Scientist: The target is a Roadblock/LAMTOR2 domain-containing protein from Candidatus Lokiarchaeota: MSLNESDAQELSAYLANITSNTELDALALVSREGMRLAFSAVPGYKINPDSLCAMGAVLLQSGEESVAKIGFNKLIEVVLRGKKSFMVISSAGRFFLIGASQVIQDLGKTVTVFRYYAGKIAEIYP

The starting minibinder is: SRADKRRKAGAEADLYLHIFRELQAKKGTPEYKKKMKKFLEKLPEKYRKIIASEVGLDVKDPKAFKKYVKNIQ

Colleague: All structures and binding effects here come from computation rather than measurement.

Scientist: What does D to Y at binder position 14 do?

Colleague: The predicted effect is negative, so the start remains the parent sequence. The model cannot place the binder reliably with either residue at this helix 1 site, leaving no contacts to explain the drop.

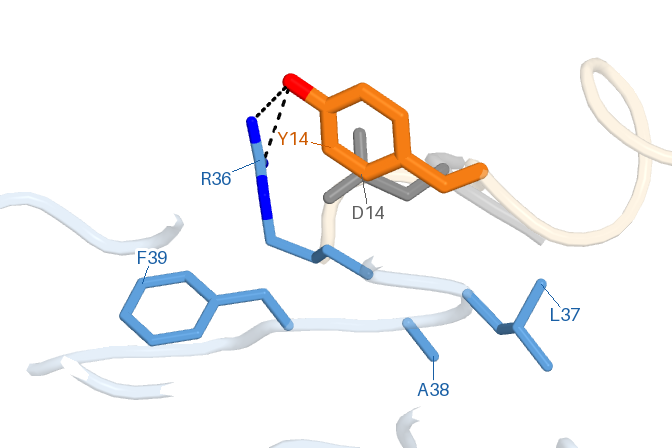
D to Y at position 14 near target R36, L37, A38 and F39, with the old side chain gray, the new one orange and target residues blue. The close-ups each come from a single predicted structure, whose polar contacts are dashed; some don't hold up in repeat predictions, and the text doesn't count them.

Scientist: And A to L at position 11?

Colleague: That ranks higher and becomes the parent sequence. The binder now has a defined pose, with its L11, in helix 1, resting against target L15, A38, F39 and S40. Leucine probably fills a largely hydrophobic patch that alanine is too short to cover.

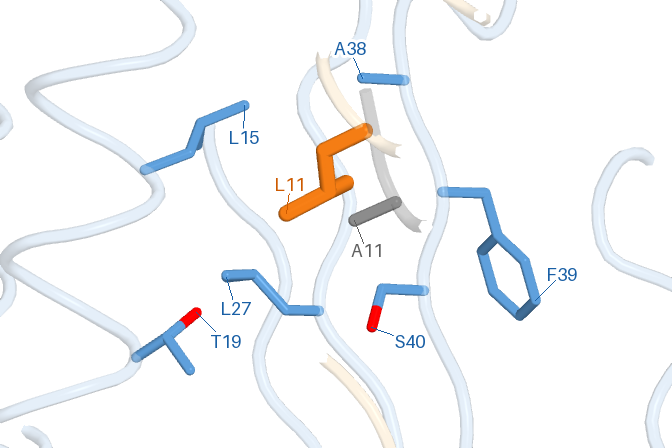
A to L at position 11, near target L15, A38, F39 and S40.

Scientist: What about S to H at position 1 with I to T at position 19?

Colleague: The pair is predicted to be strongly deleterious, and no reliable pose remains. In the parent sequence, loop residue S1 only grazes target E23, while I19 in helix 1 lies against target L3, N4 and A8. A smaller, polar threonine may weaken that packing, though the swaps are not separated.

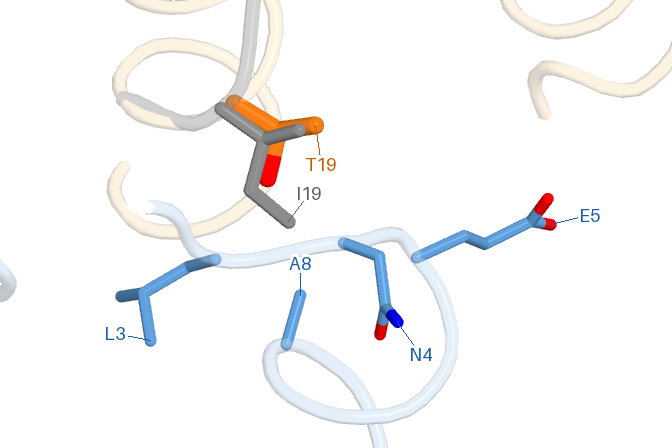
I to T at position 19, near target L3, N4, E5 and A8.

Scientist: How does K to E at position 34 fare alongside A to L at position 52?

Colleague: The predicted effect is positive, and both join the parent sequence. These positions, in helices 2 and 3 respectively, make no lasting contact with the target before or after. The contacts don't explain the gain, and neither swap can take sole credit.

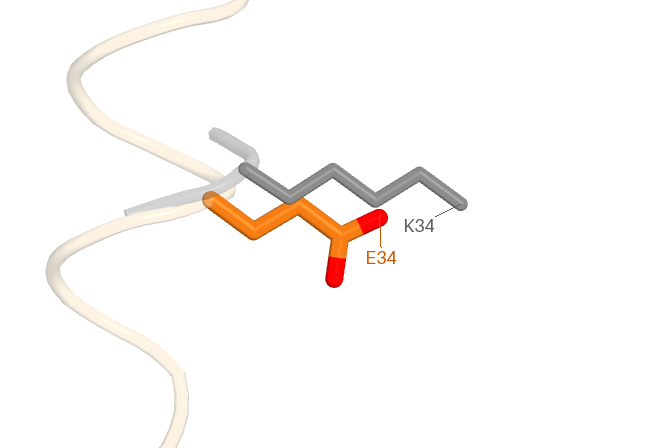
K to E at position 34, with no target residue close enough to draw.

Scientist: What happens with E to V at position 12?

Colleague: It ranks far lower and is dropped. Either side chain touches target S12 from helix 1, but the pose shifts. Binder R2 gains a salt bridge and other contacts with target E23, while binder K8 loses target A16 and binder L11 loses target A38 and F39. The new contacts apparently cannot compensate for unseating L11.

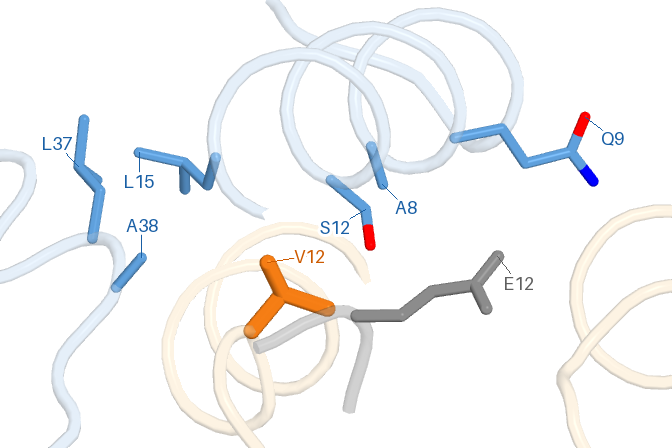
E to V at position 12, near target A8, Q9 and S12.

Scientist: And a round with D to N at position 14?

Colleague: By the model, that design is much less likely to bind. Both residues sit against target A38 and hydrogen-bond to the backbone of target F39, so the contacts give no explanation. Asparagine keeps roughly the same shape but is neutral, suggesting that the negative charge matters.

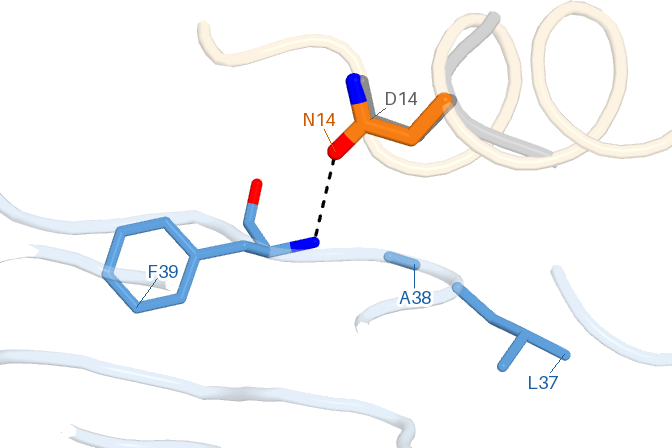
D to N at position 14, near target L37, A38 and F39.

Scientist: What of D to T at position 4 plus E to H at position 22?

Colleague: Together they rank lower and are set aside. In helix 1, position 4 trades a faint contact with target S20 for one with T19. Binder E22 only brushes target S2 and L3, whereas H22 lies against M1 and S2 and hydrogen-bonds to the M1 backbone. The pose shifts, with binder H18 reaching target M1 and L3, and binder K26 losing its hydrogen bond to target S2. Added contacts need not mean a better fit.

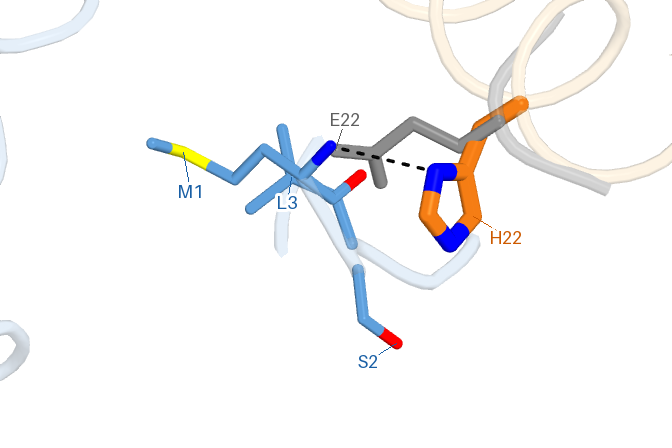
E to H at position 22, near target M1, S2 and L3.

Scientist: How about L to W at position 15 with I to Y at position 19?

Colleague: The predicted effect is strongly negative, with no dependable pose. Beforehand, binder L15 in helix 1 nestles among target A8, L11, S12, L37 and A38, and binder I19 meets target L3 and N4. One or both aromatic rings may fit poorly where these branched side chains sit.

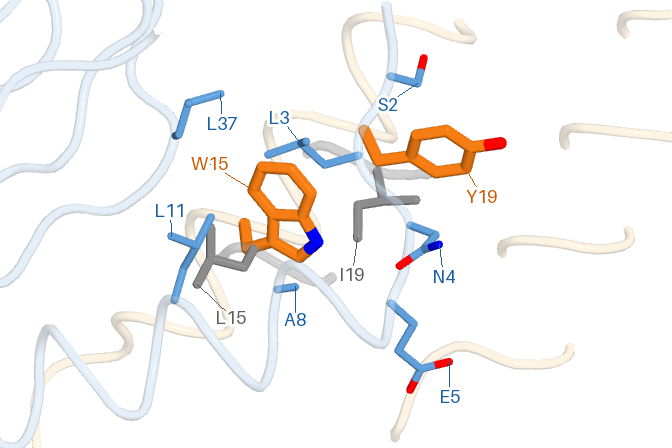
L to W at position 15 and I to Y at position 19, near target L3, N4, A8, L11 and L37.

Scientist: And K to E at position 8 with E to L at position 22?

Colleague: That ranks far lower, and the binder's placement becomes uncertain. In the parent sequence, K8 in helix 1 leans on target A16, while E22 skims target S2 and L3. Shortening the lysine and reversing its charge could be responsible, but the leucine may contribute.

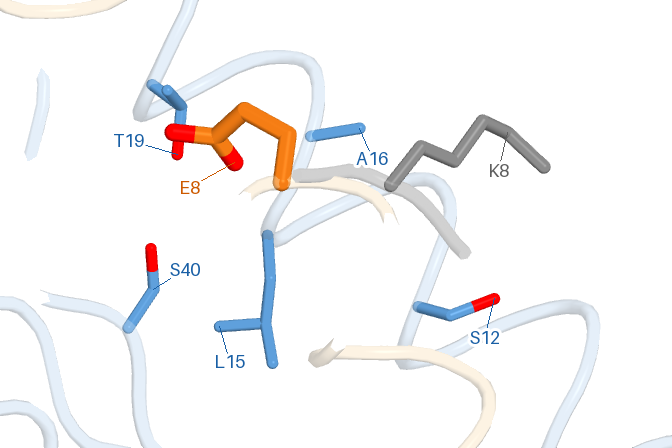
K to E at position 8, laid onto the earlier design's pose near target S12, A16 and T19.

Scientist: What comes of Y to F at position 16 and K to P at position 26?

Colleague: They are predicted to be highly deleterious. Binder F16 keeps tyrosine's contacts with target E5 and A8, but P26 loses lysine's hydrogen bond to target S2. The pose moves, and binder R7 leaves target T19. Both swaps lie in helix 1, which proline may distort, although the missing tyrosine hydroxyl could also matter.

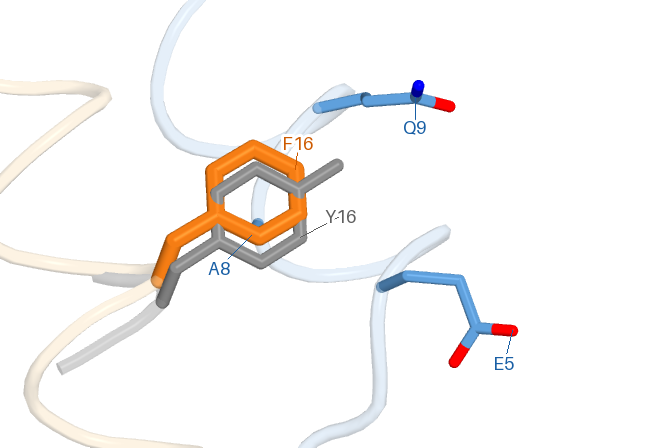
Y to F at position 16, near target E5, A8 and Q9.

Scientist: And E to F at position 12 with H to E at position 18?

Colleague: The model finds binding much less likely and settles on no clear pose. Previously, binder E12 touches target S12, and binder H18, also in helix 1, covers target M35 and L37. A carboxylate probably suits that greasy surface poorly, but position 12 is already known to be sensitive.

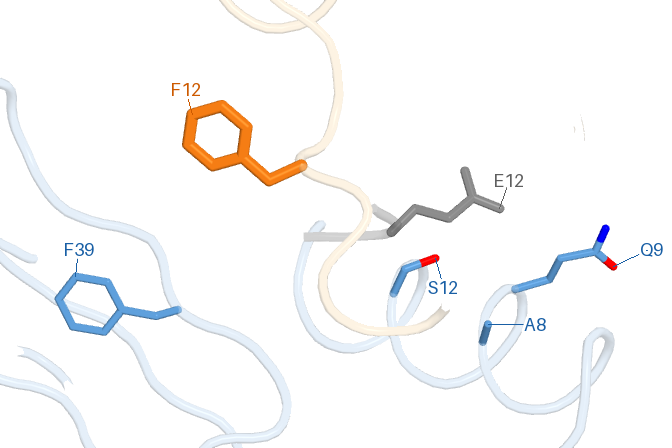
E to F at position 12, laid onto the earlier design's pose near target A8, Q9 and S12.

Scientist: What about Y to G at position 16 with K to R at position 42?

Colleague: This round ranks far lower, without a trustworthy pose. In the parent sequence, Y16 rests on target E5 and A8, and K42 reaches E5 from helix 2. Glycine removes the ring and tends to loosen helices, a plausible cause that this pair cannot isolate.

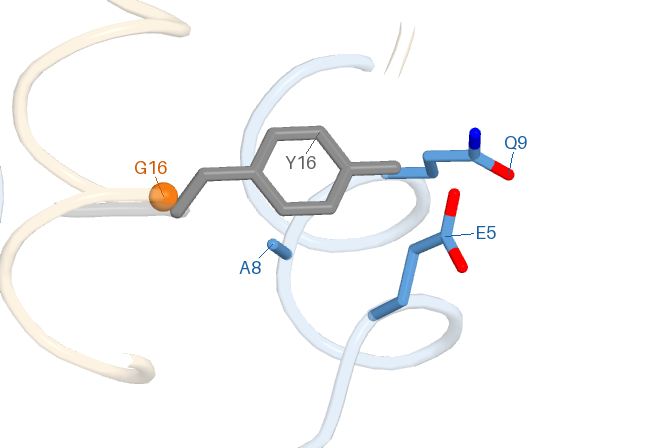
Y to G at position 16, near target E5, A8 and Q9.

Scientist: How does G to A at position 10 do?

Colleague: It is predicted to be beneficial and enters the parent sequence. Glycine has no consistent target contact, and alanine just grazes target F39. Nearby, binder D4 settles against target T19, while binder R7 leaves T19 for target S40 and a hydrogen bond to the L24 backbone. Alanine may steady helix 1 and so position its neighbors.

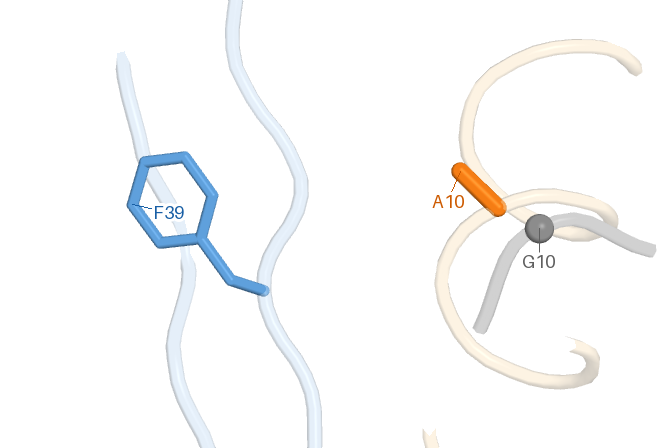
G to A at position 10, near target F39.

Scientist: And R to I at position 7?

Colleague: The predicted effect is sharply negative, so R7 stays in helix 1. Isoleucine touches target T19 instead of S40, and its side chain cannot hydrogen-bond to target L24. Binder D4 and K8 both lose target T19, and the hydrogen bond to target S20 passes from K8 to D4. New contacts with target A13 and Q9 seem a poor substitute for arginine's anchoring.

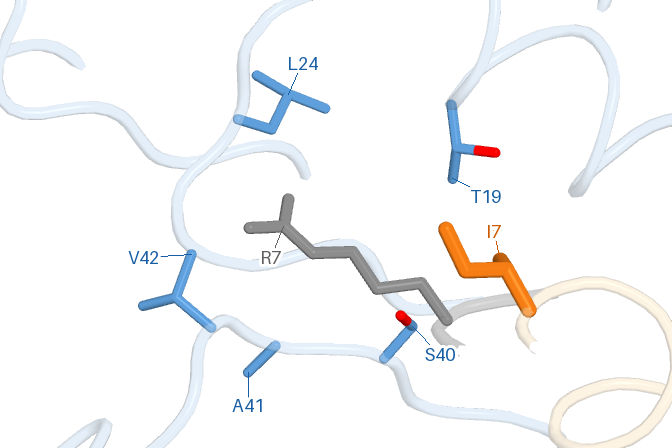
R to I at position 7, near target T19, L24 and S40.

Scientist: What does L to A at position 15 do?

Colleague: It ranks far below the parent sequence, and the pose is no longer reliable. Alanine probably cannot fill the space leucine occupies among target A8, L11, S12, L37 and A38. With the tryptophan round, this suggests a site suited to a medium-sized hydrophobic side chain.

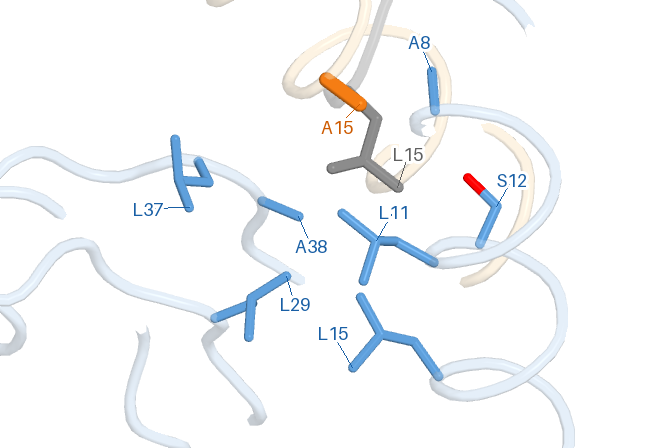
L to A at position 15, near target A8, L11, S12, L37 and A38.

Scientist: And E to Y at position 12?

Colleague: That swap is predicted to be strongly deleterious and is discarded. Tyrosine touches target S12 just as glutamate does, so contacts don't account for it. Valine, phenylalanine and tyrosine all remove a charge and add hydrophobic surface, which this position may not tolerate.

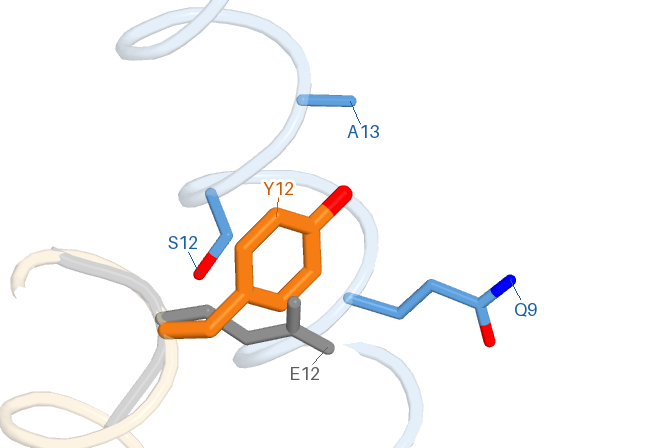
E to Y at position 12, near target Q9, S12 and A13.

Scientist: Which design is best overall?

Colleague: The one carrying G to A at position 10, A to L at position 11, K to E at position 34 and A to L at position 52. It ranks far higher than the start, with a confidently predicted interface: SRADKRRKAALEADLYLHIFRELQAKKGTPEYKEKMKKFLEKLPEKYRKIILSEVGLDVKDPKAFKKYVKNIQ

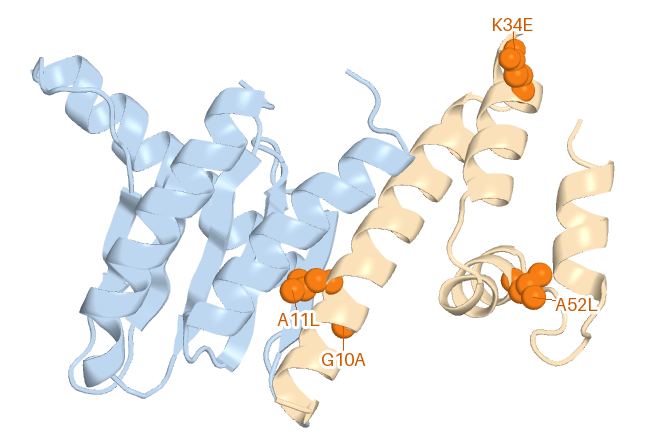
The final complex, with the target pale blue, the binder pale orange and side chains that differ from the start as orange spheres.

Scientist: What does this target want from a binder?

Colleague: The predictions favor a helix with an aliphatic core: binder L11 against target L15, A38 and F39, binder L15 between the target's helix and strand, and probably binder I19 near target L3. Binder Y16 and H18 flank that core, and alanine is preferred to glycine at position 10.

Around it, they favor polar anchors. Binder R7, K8 and K26 hydrogen-bond to target L24, S20 and S2, respectively. Positions 12 and 14 do best with their acids, and in the final model binder D14 forms a salt bridge with target R36.

They argue against shrinking binder L15, neutralizing E12 or D14, or making position 7 hydrophobic. Large aromatics at 15 and 19, and glycine or proline in helix 1, also look risky, though that evidence comes mostly from paired swaps.